# Tuning an antibody Fv against an archaeal UPF0033 protein

The target was a UPF0033 domain-containing protein from Archaea: MTFEDTPTETLDAKGLNCPMPVVEAKRAVDDLDDGDVLEVVATDPGSVNDVAGWADNTPGVELEAQDEDETGGDTSSSDEPTRTIYTHYVRKTE

The starting antibody Fv, numbered sequentially along each chain, was: VH: QVQLQQWGAGLLKPSETLSLTCAVYGGSFSHSSLSWIRQPPGKGLEWIGEIVLGKPPNYNPSLKSRVTMSVDTSKNQFSLKVSSVTAADTAVYFCARGTFTIFGVDVWGKGTTVTVSS VL: QSVLTQPPSASGTPGQRVSISCSGSSSNIDNFVVWWYQQLPGTAPKLLIFLDDRRPSGVPDRFSGSKSGTSASLAISGLRSEDEADYYCAALLKYPPSRVFGTGTKVTVL

The predicted pose of the binder on its target:
Amino acid sequence: MTFEDTPTETLDAKGLNCPMPVVEAKRAVDDLDDGDVLEVVATDPGSVNDVAGWADNTPGVELEAQDEDETGGDTSSSDEPTRTIYTHYVRKTE
Amino acid sequence: QVQLQQWGAGLLKPSETLSLTCAVYGGSFSHSSLSWIRQPPGKGLEWIGEIVLGKPPNYNPSLKSRVTMSVDTSKNQFSLKVSSVTAADTAVYFCARGTFTIFGVDVWGKGTTVTVSS
Amino acid sequence: QSVLTQPPSASGTPGQRVSISCSGSSSNIDNFVVWWYQQLPGTAPKLLIFLDDRRPSGVPDRFSGSKSGTSASLAISGLRSEDEADYYCAALLKYPPSRVFGTGTKVTVL
């Protein structure tokens, strides 16, 4: 499911191992206003469950959407290794 | 409900290798963290290491040179080896599992008492 | 030297509130984020609090966590005799990434 609103802020959590994407997201959400959306960009596949678990156990934080995409695809022209990018959209609701 | 059962030799001589195994029942561990923690008699908890499938293990730096963890996914088991043991390795050893890494560890084995003779 | 320091003991009478501190003492603790564990005598530890102040399902709300800077606190309100146990905080180290437990606090119910 794609997220249609423009996020208020983007957190670059690529290269961070779980639970660090959530640790950083929690800090970022604390600085947002009610109704704002944080886009969390991660490479650890464990972030899918961690972000969902965090939102499910935290009043005032809602998970709006989660996406997966690959940076390099199946082309031989990529300068970077192929890996999955996990993008999480989290709304501050209180 | 997830349960952990652990086993291994409980009495060792100095310089031997400690070997413990932990089995996970009631769930898969493909998205879990798998840990070993120890507790010397009358003392606090010491984290030994953690493994998440598909990633290199993380070990306590003070133990890293002597510790190996491994996973057997076909049996839902993970193991600990500690080489060159001394009396300082005498402890209760716990295996543990984290359902999500944000929980740290939330399911613990009952512990295995390991004694290294003097 | 322990990275996470707790008082060795705390006590209270039934119905009272007991608080346990957990202080970070290393520059290697980044984003000081705390877990709390209860260890009843002769048993394995049990998770009480994750991410500073969140309770997993099944943990009573008389257990609460808080944090200010590099100091965290676990509070037990409405103290009961079954709360007599050892309590450990835990945190993450940055370099290398690893977990660390606090020194532990024995809670006695008088």

All structures and effects described here were computed predictions, and none was confirmed by experiment.

## The heavy-chain loops and their light-chain neighbours

Due to heavy-chain F100K, the predicted interaction was reinforced. In CDR-H3, the phenylalanine had rested against target N49, while the flexible lysine reached both N49 and G53. Elsewhere, heavy-chain K55 gained a hydrogen bond to target N17, and light-chain L51 met target W54, so the benefit may have been partly indirect. This mutant became the parent sequence.

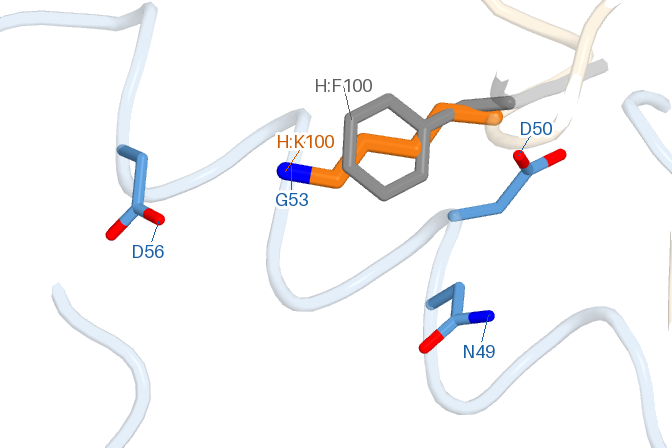
Heavy-chain F100K beside target N49, D50, G53 and D56, with the old side chain gray, the new one orange and target residues blue. Here and below, any dashes link polar atoms that lie close in one sampled model; the text goes by what most predictions agree on, which may be fewer bonds.

In the heavy-chain K55Y mutant, the modelled interaction was weakened. This CDR-H2 lysine had formed a salt bridge with target D44 as well as its hydrogen bond to N17. The uncharged tyrosine made neither and only grazed D44, and light-chain L51 lost target W54. The parent sequence kept K55.

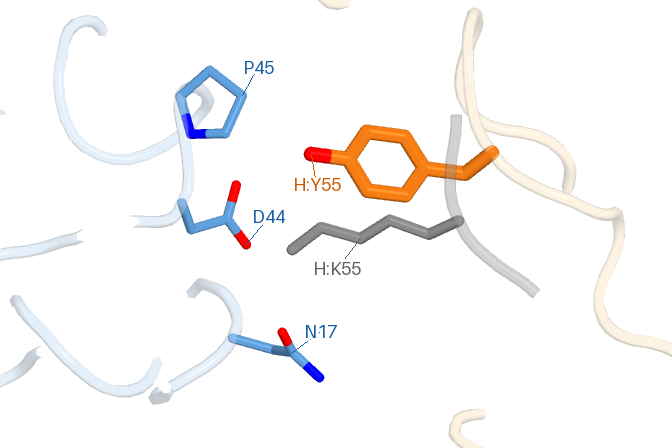
Heavy-chain K55Y with target N17, D44 and P45.

Binding was evaluated for light-chain I29T, which was predicted to hurt it and was set aside. Neither residue made a lasting target contact from this CDR-L1 position. Light-chain N31 gained a backbone hydrogen bond to target R27, but heavy-chain H31 left target P45 and heavy-chain K55 lost its bond to target N17. The isoleucine may have mattered by supporting the loop's shape.

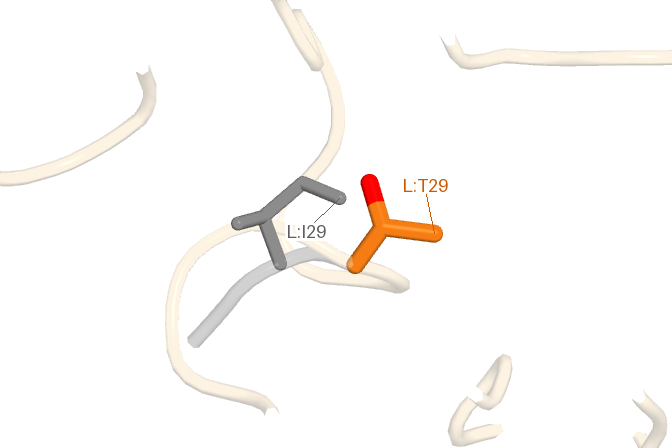
Light-chain I29T, with the old binder laid onto the new pose and no target residue near enough to draw.

With heavy-chain K55L, affinity was expected to decrease. Leucine offered a hydrocarbon side chain without lysine's charged tip, and it held neither target D44 nor N17. Heavy-chain H31 also lost target P45. Hydrophobic bulk seemed a poor match for this polar patch, and the replacement was dropped.

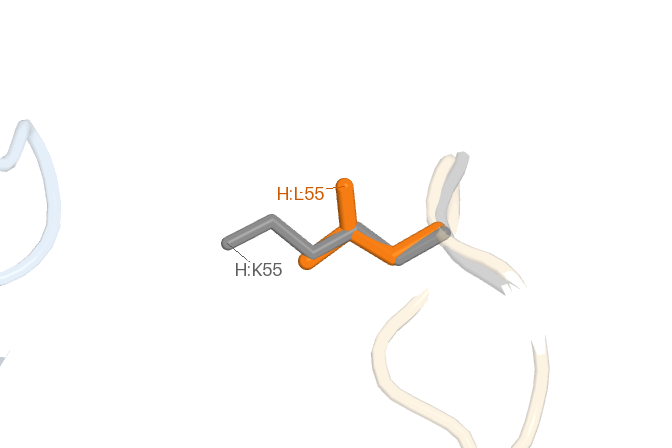
Heavy-chain K55L, with the old binder laid onto the new pose and no target residue within drawing range.

## CDR-L2 and the heavy-chain contacts

Due to light-chain R54H, the computed interaction was undermined, and the parent sequence stayed unchanged. The CDR-L2 arginine had only brushed target N57, T58 and P59, whereas histidine lay against N57 and T58 and hydrogen-bonded to T58. These closer contacts did not explain the decline, although heavy-chain H31 again lost target P45.

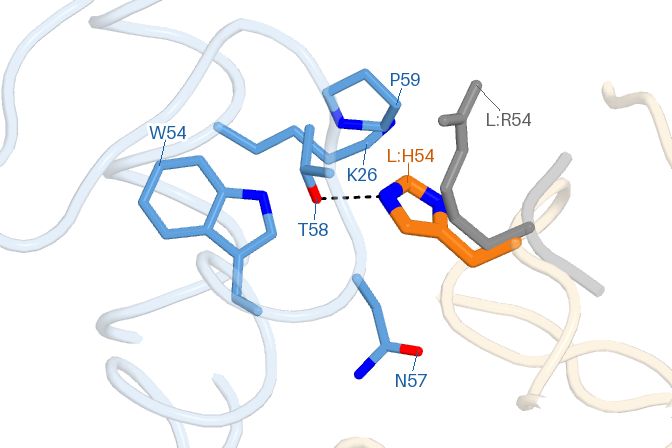
Light-chain R54H with target K26, W54, N57, T58 and P59.

In the heavy-chain I102V mutant, the predicted interaction was weaker. From CDR-H3, isoleucine had nestled among target V22, D50, G53 and W54. Valine, one carbon smaller, kept V22 and D50, including the backbone hydrogen bond to D50, but exchanged G53 and W54 for P19. Heavy-chain F103 picked up target G53, which apparently did not make up for the shorter reach. I102 was retained.

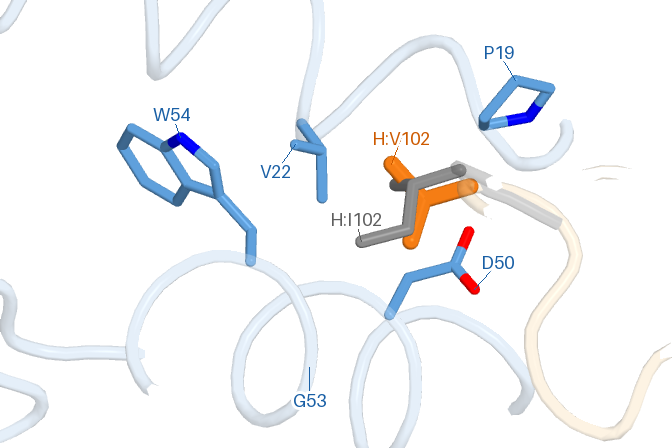
Heavy-chain I102V among target P19, V22, D50, G53 and W54.

Binding was modelled for heavy-chain K55N, which impaired it. Asparagine, though polar, was short and neutral: it lost the bond to target N17 and scarcely reached D44. Together with tyrosine and leucine, it suggested that this position needed length and positive charge. Lysine stayed in the parent sequence.

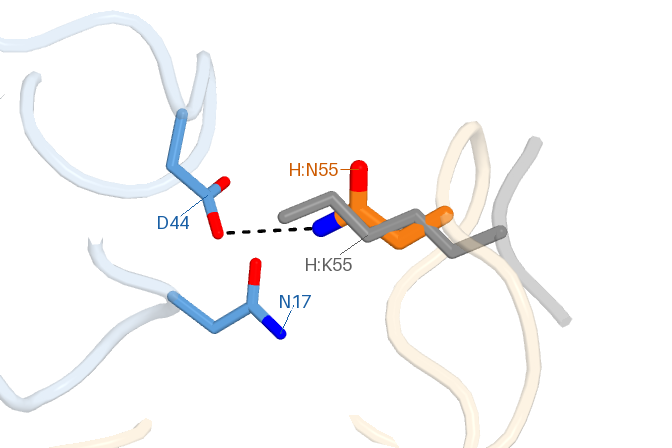
Heavy-chain K55N with target N17 and D44.

With light-chain D52N, affinity was predicted to fall. The CDR-L2 aspartate had formed a salt bridge with target K26, while the similarly sized asparagine found no stable partner, pointing to charge as the useful property. Heavy-chain H31 and K55 and light-chain L51 also lost their respective contacts with target P45, N17 and W54. The mutant was discarded.

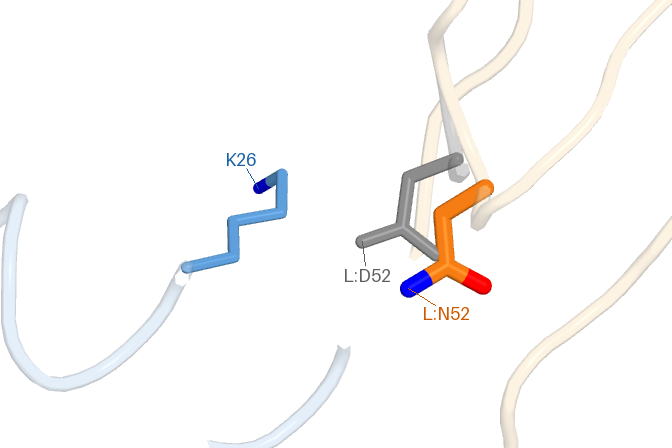
Light-chain D52N beside target K26.

Due to light-chain R54P, the modelled interaction was reinforced. Like arginine, proline only skimmed the target, now at K26, N57 and T58. Around it, however, light-chain L51 met target V22, light-chain D53 formed a salt bridge with target K26, and light-chain S57 gained a backbone hydrogen bond to target N57.

Proline restricts the backbone and may have settled CDR-L2 into a useful shape, something histidine could not offer. The heavy chain gave up its H31 contact with target P45 and hydrogen bonds from K55 to target N17 and T101 to target D50. R54P joined the parent sequence.

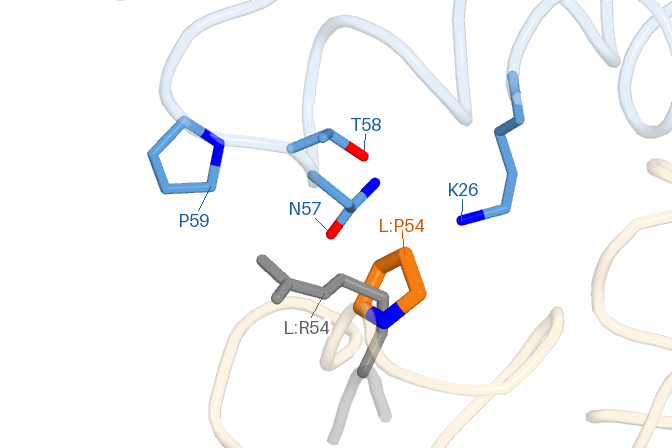
Light-chain R54P with target K26, N57, T58 and P59.

## The light-chain surface and CDR-H3

In the light-chain F50M mutant, the predicted interaction was greatly weakened. Both side chains lay against target N57 from this framework position, but neighbouring light-chain L51 lost target V22. The rigid aromatic ring may have braced the area in a way that flexible methionine could not. F50 was kept.

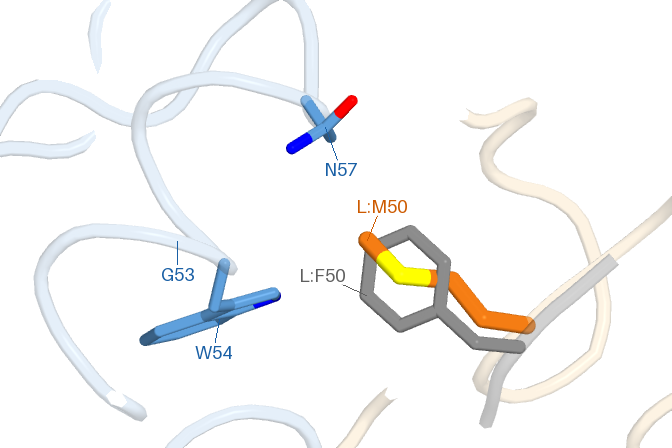
Light-chain F50M with target G53, W54 and N57.

Binding was computed for light-chain Y95R, which neither helped nor hurt appreciably. Neither tyrosine nor arginine engaged the target consistently from this CDR-L3 position, which probably explained why such different chemistry was tolerated. The parent sequence remained as it was.

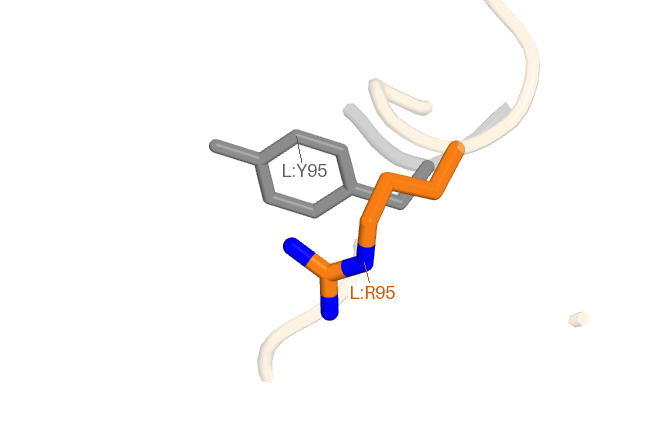
Light-chain Y95R, with no target residue close enough to show.

With light-chain L51Y, affinity was expected to drop sharply. Leucine had fitted against target V22 and K26, with a backbone hydrogen bond to K26, but tyrosine lay on V23 instead. Light-chain F50 switched from target N57 to P19, which light-chain L92 lost, while heavy-chain T99 and F103 gained contacts with target N49 and N57, respectively. The rearrangement suggested that the ring was too large for leucine's space, and the replacement was rejected.

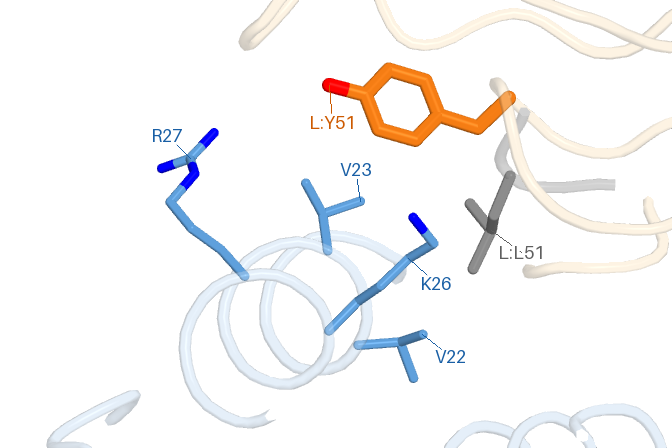
Light-chain L51Y with target V22, V23, K26 and R27.

Due to heavy-chain I102R, the predicted interaction was severely undermined. The mutant could not be placed reliably on the target, so its contacts were unknown. A long, charged side chain plausibly fitted badly where isoleucine had sat against target V22 and W54, even with acidic D50 nearby. The parent sequence kept isoleucine.

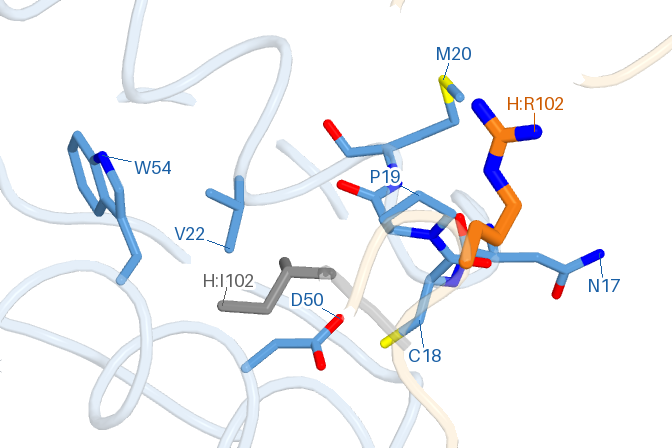
Heavy-chain I102R laid onto the earlier design's pose, with target residues including P19, V22, D50 and W54.

In the light-chain D30N mutant, the modelled interaction was preserved. Aspartate and asparagine both touched target M20 from CDR-L1. Unlike light-chain D52, this aspartate had no salt bridge with the target to lose, so its charge appeared dispensable. The replacement was not carried forward.

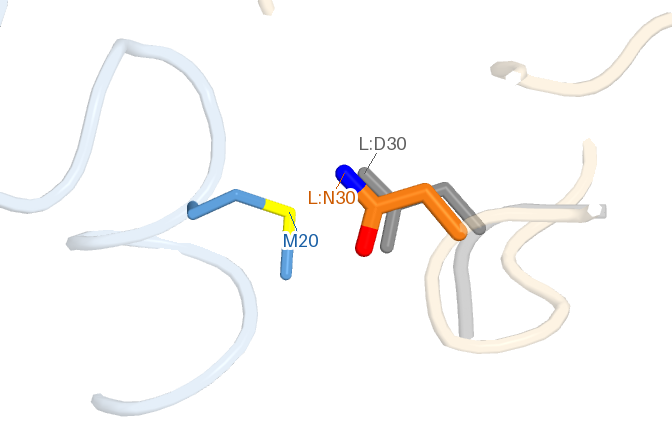
Light-chain D30N beside target M20.

Binding was evaluated for heavy-chain K100F, which made little predicted difference. The restored phenylalanine reached target N49 and G53, just as lysine had. Heavy-chain I102 traded target G53 for P19, heavy-chain F103 met target N57, and light-chain N31 gained a backbone hydrogen bond to target R27. Lysine stayed, although its earlier advantage was no longer evident with light-chain P54 present.

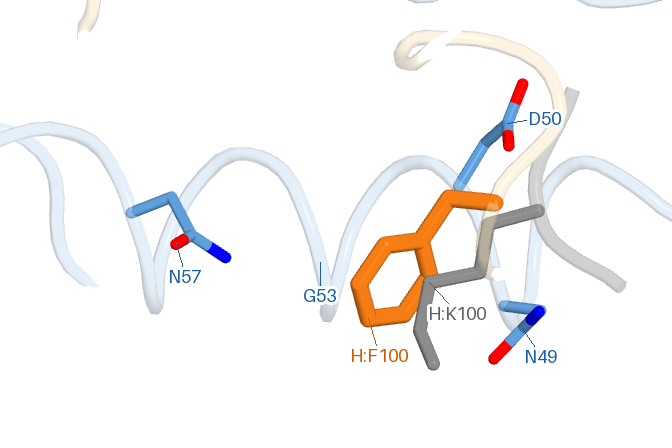
Heavy-chain K100F with target N49, D50, G53 and N57.

## CDR-L1, CDR-L3 and the adjoining heavy-chain loop

With light-chain F32P, affinity was predicted to increase. Neither residue held a steady contact from this CDR-L1 position, but the binder shifted on the target. Light-chain V33 reached target K26, and heavy-chain K55 settled against target N17. Heavy-chain T101 exchanged its backbone hydrogen bond to target D50 for another hydrogen bond to that residue, while heavy-chain K100 left target N49 and G53. Proline may have reshaped the loop and so reseated the Fv. This mutant became the parent sequence.

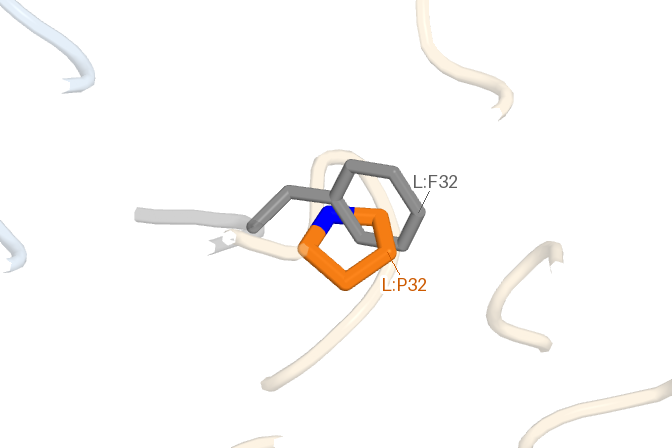
Light-chain F32P, with the old binder laid onto the new pose and no target residue near enough to draw.

After light-chain P97Q, the computed interaction was essentially undisturbed. The CDR-L3 proline had made no lasting target contact, whereas glutamine hydrogen-bonded to the backbone of target N17 and C18 and touched N17 and M20. The cost of shedding water or loosening the loop may have offset these additions. The parent sequence kept P97.

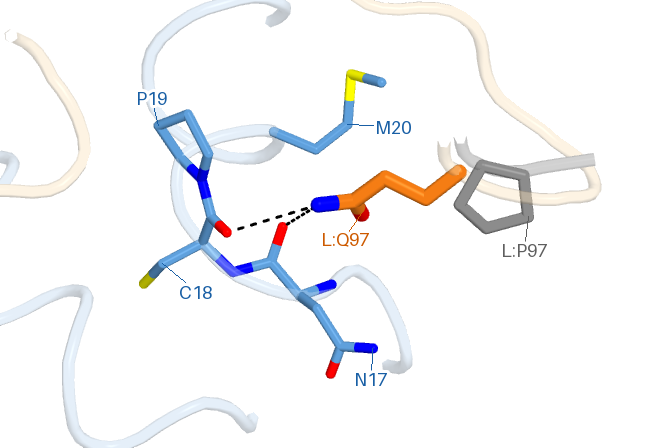
Light-chain P97Q with target N17, C18, P19 and M20.

In the heavy-chain I102V mutant of this newer parent sequence, the predicted interaction was again weakened. Isoleucine had touched target V22, D50 and G53, while valine held only D50, through packing and a backbone hydrogen bond. Light-chain L51 gained target V23, but the longer side chain still seemed necessary to fill the site, and I102 stayed.

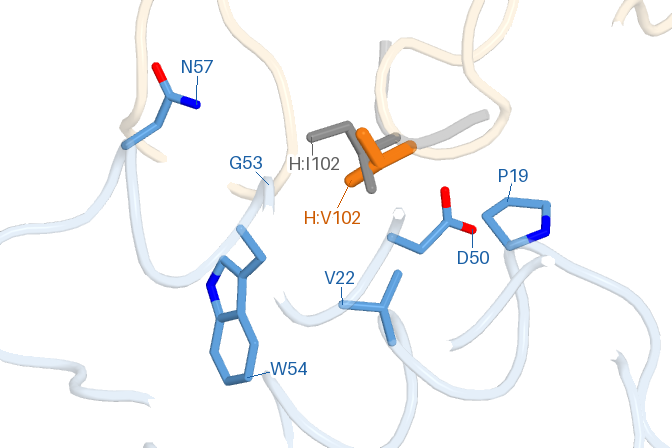
Heavy-chain I102V among target P19, V22, D50, G53, W54 and N57.

## The whole interface

The best design carried heavy-chain F100K and light-chain F32P+R54P. It was predicted to bind far better than the starting Fv, and its interface was modelled with confidence.

Its sequence was: VH: QVQLQQWGAGLLKPSETLSLTCAVYGGSFSHSSLSWIRQPPGKGLEWIGEIVLGKPPNYNPSLKSRVTMSVDTSKNQFSLKVSSVTAADTAVYFCARGTKTIFGVDVWGKGTTVTVSS VL: QSVLTQPPSASGTPGQRVSISCSGSSSNIDNPVVWWYQQLPGTAPKLLIFLDDPRPSGVPDRFSGSKSGTSASLAISGLRSEDEADYYCAALLKYPPSRVFGTGTKVTVL

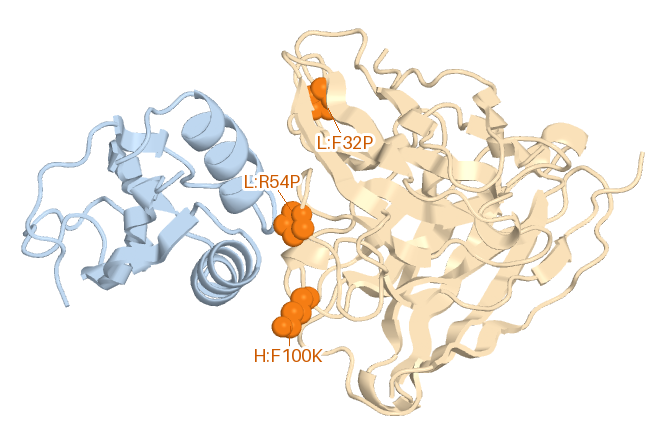
The final complex, with the target pale blue, the binder pale orange and side chains that differ from the start as orange spheres.

The predictions favored closely fitted hydrophobic side chains against the target's helices: heavy-chain I102 at target V22, D50 and G53, light-chain L51 at target V22 and W54, and aromatic light-chain F50 at target N57. They also favored complementary charges, with heavy-chain K55 facing target D44 and light-chain D52 facing target K26. Heavy-chain T101 and light-chain N31, V33, W35, L92 and K94 completed the interface, largely along target C18 to R27, but were never varied.

Proline was favored at light-chain positions 32 and 54, probably for loop shape, while the preference for lysine at heavy-chain position 100 depended on the surrounding sequence. Light-chain positions 30, 95 and 97 each tolerated the one replacement tried. The changes to avoid, according to the predictions, were valine and especially arginine at heavy-chain 102, tyrosine at light-chain 51, methionine at light-chain 50, threonine at light-chain 29, and loss of the charge at heavy-chain 55 or light-chain 52.